# Editing a nanobody against an anti-sigma factor antagonist

The surface covered by this nanobody lay mostly along helices of its target, an anti-sigma factor antagonist from Thiorhodovibrio. It mixed exposed hydrophobic side chains with serines and positively charged residues. All the structures and effects described here were computed from models of the interface rather than measured.

Target sequence: MMPSNGQHLDRNTNSMDILVEKQSDALVFVIKGRLDGSTAPRLQEQLISQLAAAPVVILDCAALDYISSAGLRVLLLATKECKKAKRPFGICNLQNEVQEVFKMSGFSSIIGIFDSREQALEKLVPPA

Starting nanobody: EVQLVESGGGLVQAGGSLRLSCVASGITVRDNLMAWYRQPPGNERDWVATIFEEFILYADSVKGRFTVSRDNAKNTLYLQMNSLEPEDTATYYCWDLDNKIWGQGTLVTVSS

The predicted pose of the binder on its target:
């Protein structure tokens, strides 16, 4: 039991943060840290629960340092769910090493990947 | 320790077929993202196919001719190669995403 709200978190113990922002008509998930077998379920829960509520969903991965196959599975599931619902879904700001995972796995061809949040918004959010 | 061991390569005439195997230890092929790559003589390794759960993808150059599959009971990944062409000549490798481990490779030579 961790008793206090002021306890400093060890970065190795708390290896992923998710911040949710609204920008234009998109819901933007800002992912920080590692997306692996220990953290993927938390992202899946938050992401799936929000997909029905937002017309456009974007993951901003500028601070995402690592992705495993378990993390990639969550993104593939989100891509599949959004395609079925005909709702835009995209990922942006991948760091080079993380982007290489998508390239080496061949999945860059089925996941919407954008160089920047601005590009993702322009392509996925309809004009006002 | 993770190990990947490819086998099944050999000499085959154009139009022929081969099935490659990749036996894994230290990981479970069912639960991991696995891929086939190939390295033609004097060239870089090229992506061939990926299998991860229900997701299966192929490079355009092999679509319709190659099929990736797995046997979870034998912890083995397969690449069925049909309608082989001389440009398919290469050393074929299996690869595991999470550990970034390659096998030793198995040579496929397709003669005209």
């Amino acid at each position: 039991m961790m008793p206090s709200n002021g306890q400093h978190l060890d970065r190795n113990t708390n290896s992923m943060d998710i911040l949710v922002e609204k920008q234009s008509d998109a819901l933007v998930f800002v992912i920080k840290g590692r997306l692996d077998g220990s953290t993927a379920p938390r992202l899946q829960e938050q992401l799936i629960s929000q997909l029905a509520a937002a017309p456009v969903v974007i993951l901003d991965c500028a601070a995402l340092d690592y992705i495993s196959s378990a993390g990639l599975r969550v993104l593939l599931l989100a891509t599949k769910e959004c395609k079925k619902a005909k709702r835009p879904f995209g990922i942006c700001n991948l760091q080079n090493e993380v982007q290489e995972v998508f390239k080496m796995s061949g999945f860059s061809s089925i996941i919407g990947i954008f160089d920047s949040r601005e590009q993702a918004l322009e392509k996925l959010v309809p004009p006002a | 320790e993770v190990q990947l061991v490819e086998s099944g390569g050999g000499l085959v005439q154009a139009g022929g077929s081969l099935r490659l195997s990749c036996v894994a230890s230290g990981i479970t092929v069912r639960d991991n993202l696995m891929a086939w790559y190939r390295q033609p003589p004097g060239n870089e390794r090229d992506w061939v196919a990926t299998i991860f759960e229900e997701f299966i993808l192929y490079a355009d150059s092999v679509k319709g001719r190659f099929t990736v599959s797995r046997d979870n009971a034998k912890n083995t990944l397969y690449l069925q190669m049909n309608s082989l062409e001389p440009e398919d000549t290469a050393t074929y490798y299996c690869w595991d995403l999470d550990n970034k481990i390659w096998g030793q490779g198995t040579l496929v030579t397709v003669s005209s």

Numbering runs sequentially along each chain, without an antibody scheme. At the start, the binder's CDR2 lay against target R73, L76 and F107, its CDR3 reached S69 and V101, and its framework residues Y37, W95 and W102 surrounded target M104. Every edit was made in the binder, and each design was built on and compared with the baseline, the best design up to that point.

## CDR1 and CDR2 around target R73

Design 1 combined N32D and E53D. N32 had no steady contact, while E53 formed a salt bridge with target R73. Predicted binding was essentially unchanged, so the starting sequence remained the baseline. D53 kept the bridge, D32 grazed target S69, and the binder's D31 and L33 gained backbone hydrogen bonds. The added contacts brought no clear advantage.

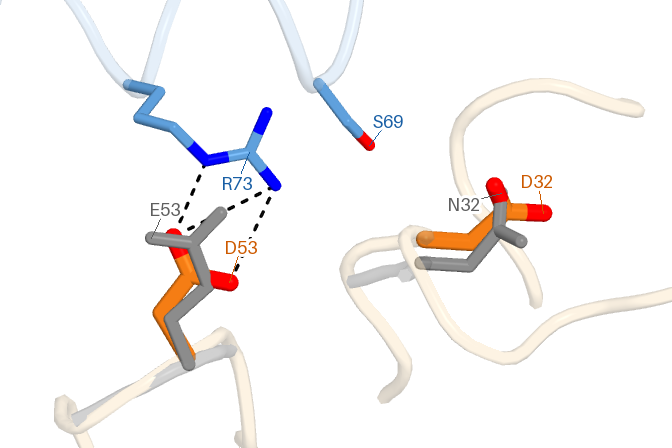
E53D and N32D with target S69 and R73, showing old side chains in gray, new ones in orange and target residues in blue. These views use one predicted model apiece and draw its polar contacts as dashes; some don't hold up in repeat predictions, and the text doesn't count them.

Design 2 made F52L and I56T. F52 rested against target S69, R73, L76 and F107, whereas I56 had no lasting contact. The design was predicted to bind better and became the baseline. L52 exchanged F107 for target L72, and the backbone of binder L33 hydrogen-bonded to S69, although binder E54 lost its salt bridge to target K80. T56 stayed out of contact. A smaller hydrophobic residue at 52 may have let the loops settle closer, but the edits were not tested separately.

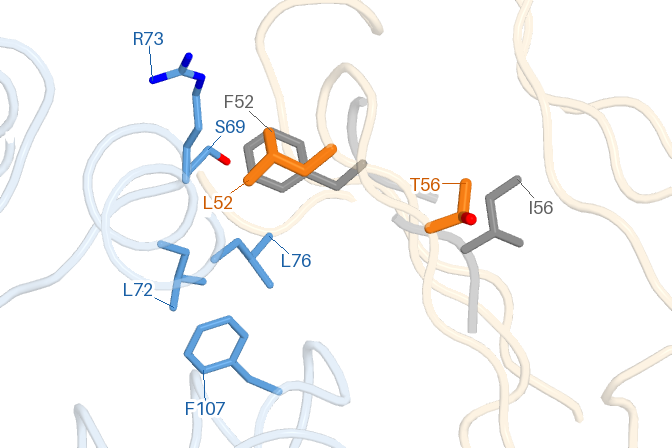
F52L and I56T with target S69, L72, R73, L76 and F107.

Design 3 tried L52Y and L57M. L52 touched target S69, L72, R73 and L76, and L57 touched I110. The pair was predicted to diminish binding sharply and was dropped. M57 reached further, to L76 and F107, but Y52 lost both target leucines. The rigid, polar-tipped ring may have fitted poorly between them.

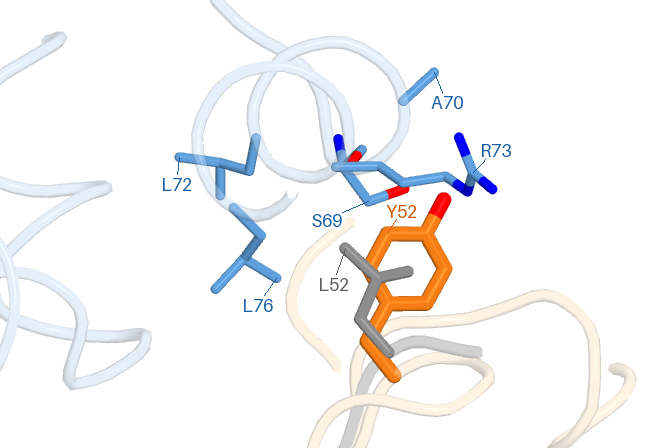
L52Y with target S69, A70, L72, R73 and L76.

Design 4 paired V29I with N32D. V29 made no steady contact, and N32 only brushed target S69. These edits were predicted to boost binding, and both were carried forward. I29 and D32 touched no more than their predecessors, so the contacts did not explain the gain. An effect on the shape of CDR1 was one possibility.

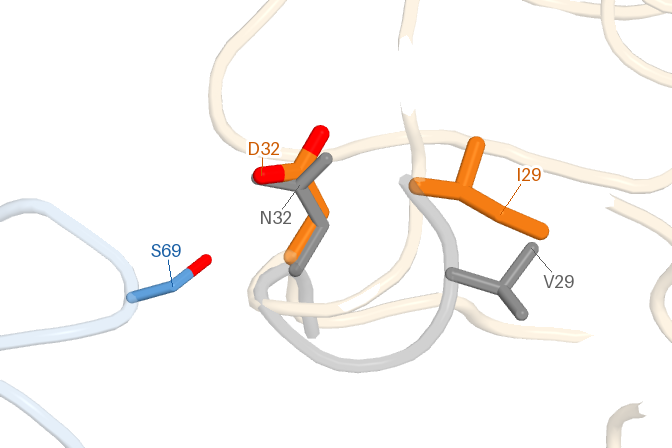
N32D and V29I with target S69.

Design 5 shortened neighbouring acids through E53D and E54D. In this baseline, both glutamates formed salt bridges with target R73. The result was predicted to bind better and became the new baseline. D53 kept its bridge while D54 lost contact. The backbone of binder D31 hydrogen-bonded to R73, and binder F55 gained contact with target F107 and I110. Shorter side chains may have preserved the charge pairing while letting CDR2 sit better on the hydrophobic patch.

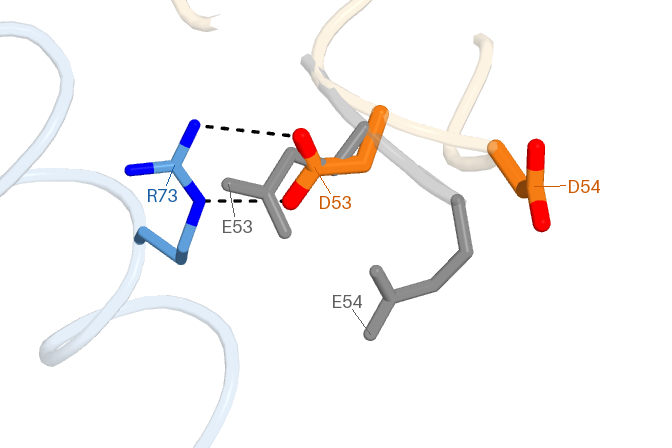
E53D and E54D with target R73.

## The surface between target S69 and S105

Design 6 introduced L33F and L57I. L33 lay against target S105 and F107, with its backbone bonded to S69, and L57 touched G106 and I110. Binding was predicted to be much worse, and neither edit was kept. F33 added contacts with S69 and L72, but I57 only skimmed the target, and binder W95 lost target M104. The ring's bulk or isoleucine's different branching could have disturbed the fit.

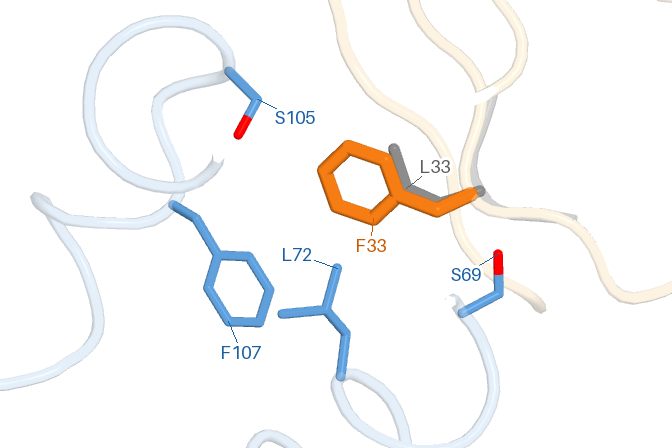
L33F with target S69, L72, S105 and F107.

Design 7 carried T50N and D98N. T50 hydrogen-bonded to the backbone of target S105, and D98 to both the backbone and side chain of S69. The edits were predicted to diminish binding greatly and were discarded. Both asparagines retained those bonds, but binder F55 lost target F107 and I110. That lost packing may have mattered, as may the missing charge at 98, since a carboxylate generally accepts stronger hydrogen bonds than an amide.

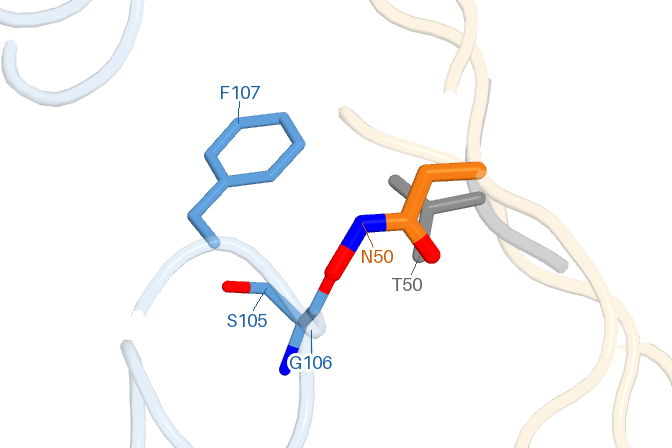
T50N with target S105, G106 and F107.

Design 8 joined D32T to T50V. D32 lightly touched target S69, while T50 bonded to the S105 backbone. This design was predicted to bind worse, so the baseline stood. T32 gained a hydrogen bond to S69, but V50 lost the one to S105. Valine has roughly threonine's shape without its hydroxyl, which suggested that the polar group at 50 was useful.

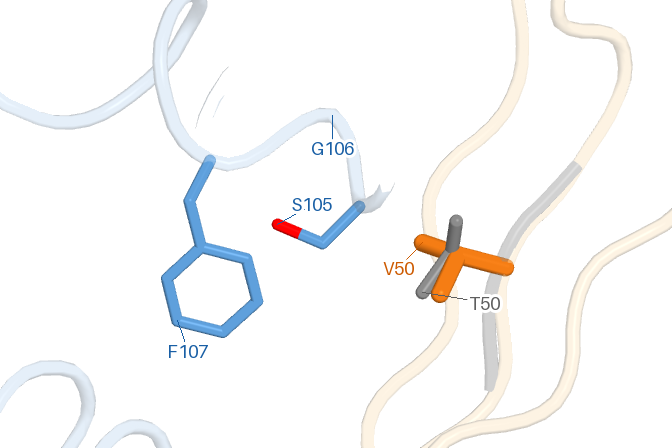
T50V with target S105, G106 and F107.

Design 9 tested L52R and F55Y. L52 contacted target L72 and R73, and F55 covered L76, F107 and I110. The model predicted far worse binding, and the pair was set aside. R52 hydrogen-bonded to target S69 but placed a positive charge near R73, while Y55 lost I110. The backbone bonds from binder D31 and L33 also disappeared. Charge repulsion probably contributed.

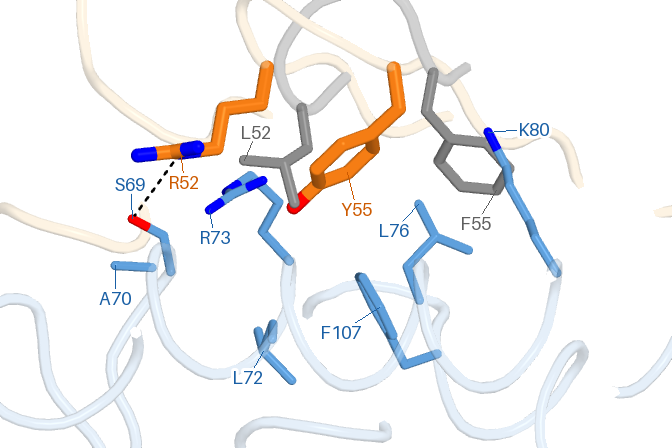
F55Y and L52R with target S69, L72, R73, L76 and F107.

Design 10 made D31Q and L33Y. D31 held target R73 through its backbone, and L33 bonded to S69 while touching S105 and F107. A large drop in binding was predicted, and the edits went no further. Q31 kept its bond and Y33 added one to S105, yet binder Y37 lost its bond to the backbone of target M104. As in design 6, a ring at 33 came with a loss at M104, hinting that extra bulk unsettled the framework contacts.

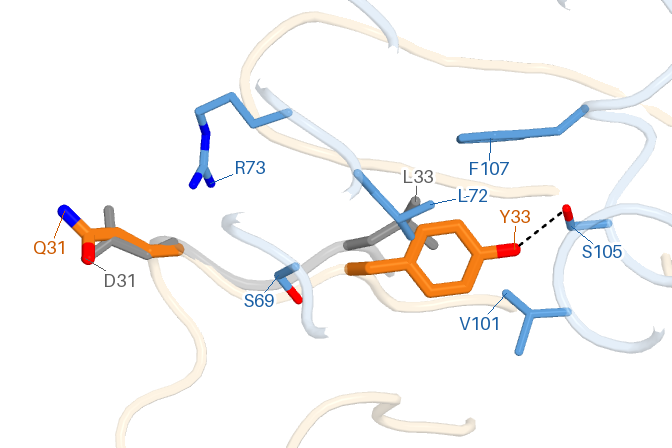
L33Y and D31Q with target S69, L72, R73, S105 and F107.

## CDR3 and its neighbours at target S69

Design 11 combined F55Y and D98Y. F55 spanned target L76, F107 and I110, and D98 was hydrogen-bonded to S69. It was predicted to bind much worse and was not retained. Y98 gave up the S69 bonds for one to the backbone of target I67, and Y55 kept only L76. Either the broken polar anchor or the reduced hydrophobic cover could have been responsible.

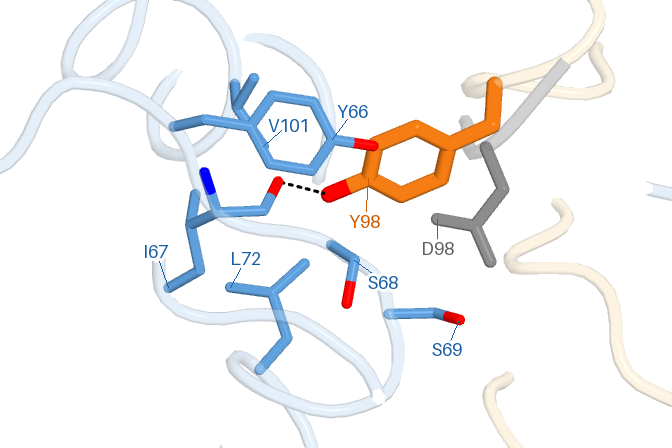
D98Y with target I67, S68, S69 and L72.

Design 12 brought together L33F and D98N. L33 touched target S105 and F107, and both old residues bonded to S69. This combination was predicted to diminish binding severely, leaving the baseline in place. The S69 bonds survived, but F33 did not reach F107, and binder T50 lost its packing against S105. Preserving hydrogen bonds was evidently not enough in the model, though the two edits' shares were unknown.

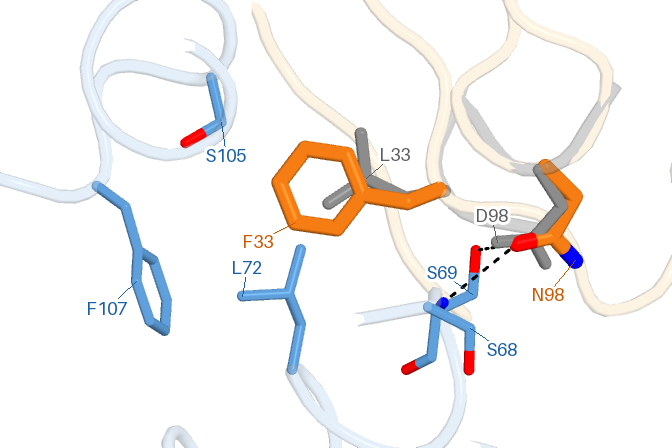
L33F and D98N with target S68, S69, L72, S105 and F107.

Design 13 tried L52D and D98H. L52 leaned on target L72 and R73, while D98 bonded to S69. It too was predicted to bind far worse and was dropped. D52 formed a salt bridge with R73, but binder D53 lost its own, and H98 kept only a faint contact with S69. The new acid seemed merely to replace an existing charge pair while giving up contact with L72.

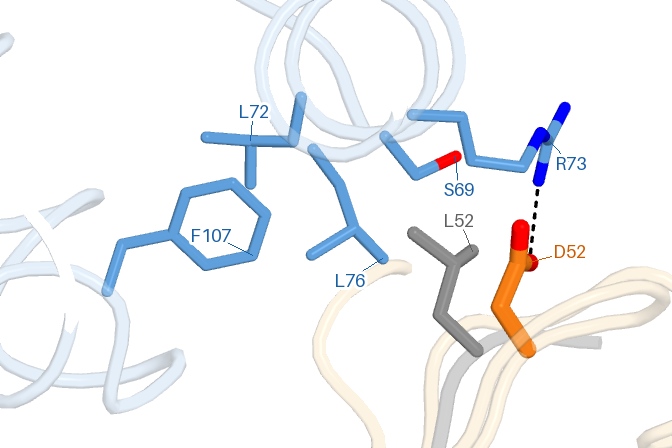
L52D with target S69, L72, R73, L76 and F107.

## The CDR loops over target L72, L76 and F107

Design 14 placed methionines through D31M and L52M. The D31 backbone bonded to target R73, and L52 touched L72 and R73. The edits were predicted to diminish binding and were not adopted. M31 lost contact, while M52 traded L72 for L76 and F107. The missing backbone bond may have counted, or flexible methionine may have fitted less snugly than leucine.

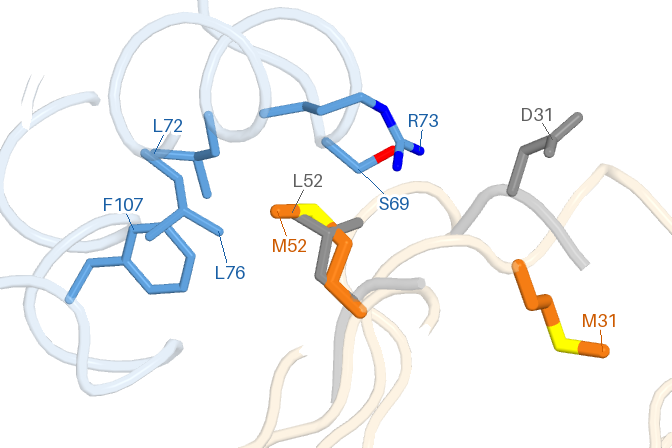
L52M and D31M with target L72, R73, L76 and F107.

Design 15 made R30S and N99Y, at positions with no steady target contact. It was predicted to bind about as well as the baseline, which was kept. Neither new residue engaged the target, probably explaining why such different chemistry mattered so little.

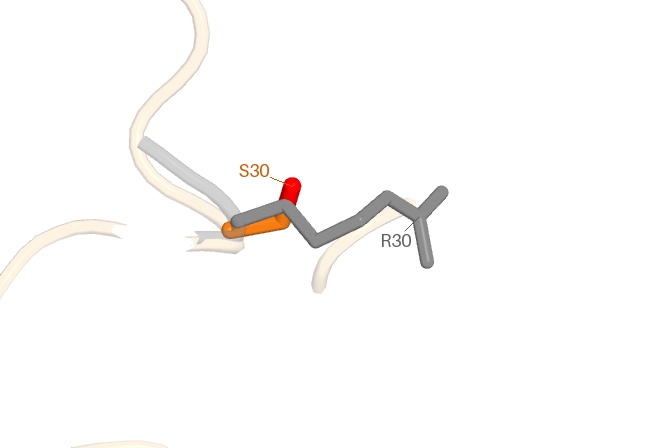
R30S, with no target residue close enough to be drawn.

Design 16 paired L52G with L57F. L52 met target L72 and R73, and L57 met G106 and I110. Much worse binding was predicted, and both edits were discarded. The nanobody shifted on the target. F57 spread onto L72, L76 and F107, G52 scarcely touched anything, and binder D31 and L33 lost their backbone bonds. Removing one side chain while enlarging another probably tipped the loops out of position.

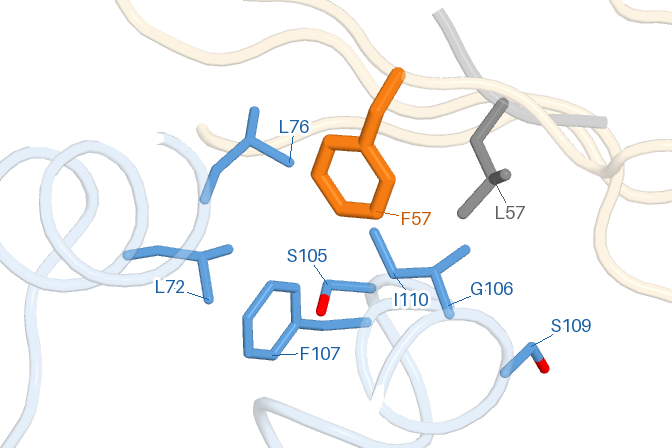
L57F with target L72, L76, G106, F107 and I110.

Design 17 used F55L and D98S. F55 covered target L76, F107 and I110, while D98 anchored S69. The pair was predicted to diminish binding markedly and was not carried forward. L55 held only L76, and S98 made no steady contact. Both replacements may have been too short to reach the old partners.

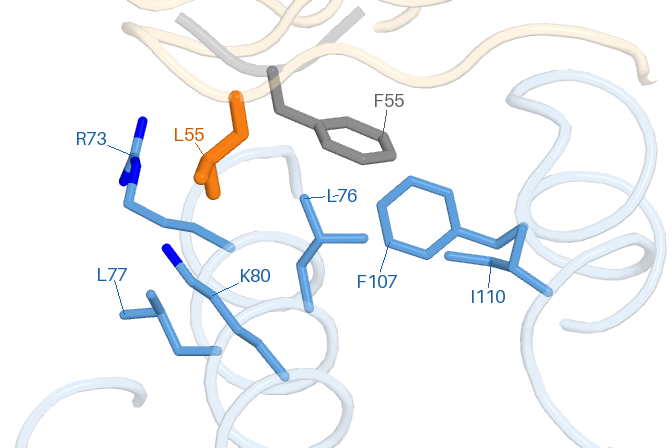
F55L with target L76, F107 and I110.

Design 18 introduced L52W and D98N. L52 sat against target L72 and R73, and D98 bonded to S69. The design was predicted to bind far worse, so the baseline held. W52 touched a wider area, including target A70 and L76, but the nanobody moved, N98 lost contact, and the backbone bonds from binder D31 and L33 broke. The large ring may have wedged the surfaces apart.

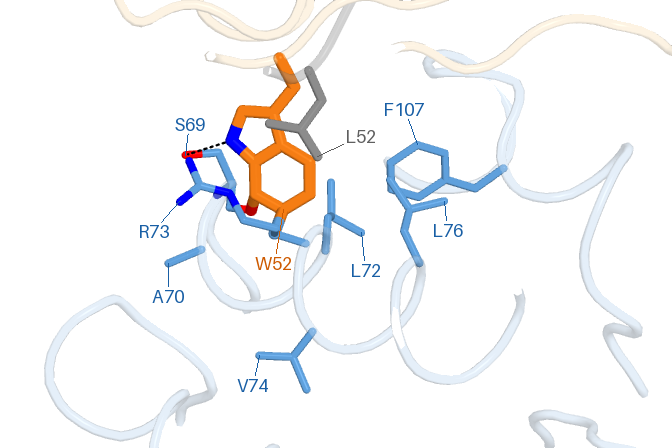
L52W with target S69, A70, L72, R73 and L76.

Design 19 restored the original ring with L52F and added K100L. L52 contacted target L72 and R73, and K100 grazed Y66. These edits were predicted to diminish binding strongly and were dropped. F52 also reached target S69, L76 and F107, while L100 made no steady contact. The contacts offered no clear explanation, although the result agreed with design 2 in favoring leucine at 52.

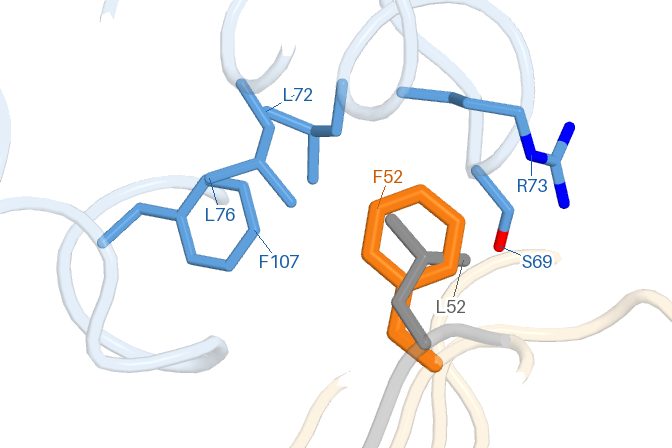
L52F with target S69, L72, R73, L76 and F107.

## The whole interface

The best design overall was design 5, carrying V29I, N32D, F52L, E53D, E54D and I56T. Its interface was modelled with confidence, and it was predicted to bind far better than the starting nanobody.

Final nanobody: EVQLVESGGGLVQAGGSLRLSCVASGITIRDDLMAWYRQPPGNERDWVATILDDFTLYADSVKGRFTVSRDNAKNTLYLQMNSLEPEDTATYYCWDLDNKIWGQGTLVTVSS

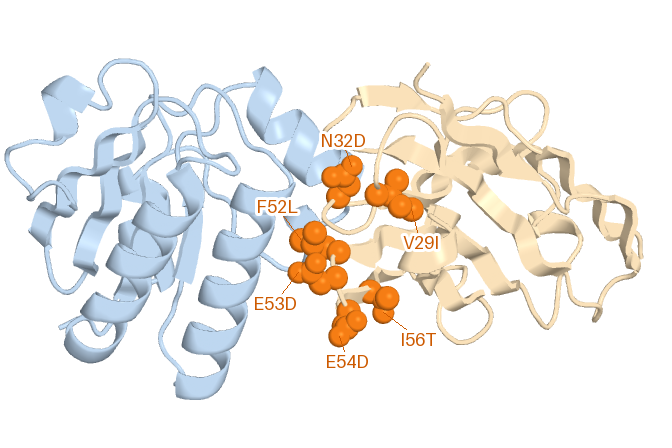
The final complex, with the target in pale blue, the binder in pale orange and side chains that differ from the start as orange spheres.

Because edits came in pairs, preferences at single positions remained inferences. The predictions favored leucines at binder positions 33, 52 and 57, with F55 covering target L76, F107 and I110. Around this hydrophobic centre they favored precise polar partners: D53 for target R73, D98 for S69 and the T50 hydroxyl for the S105 backbone, supported by backbone bonds from binder D31 and L33. The binder's Y37, W95 and W102 around target M104, W47 at G106 and L97 at V101 completed the interface but were never varied.

The predictions argued against aromatic rings at binder positions 33 and 52, a positive charge beside target R73, and replacing binder T50, F55, L57 or D98 with the residues tried. They favored compact side chains that preserved the surrounding fit over larger ones that simply touched more of the target.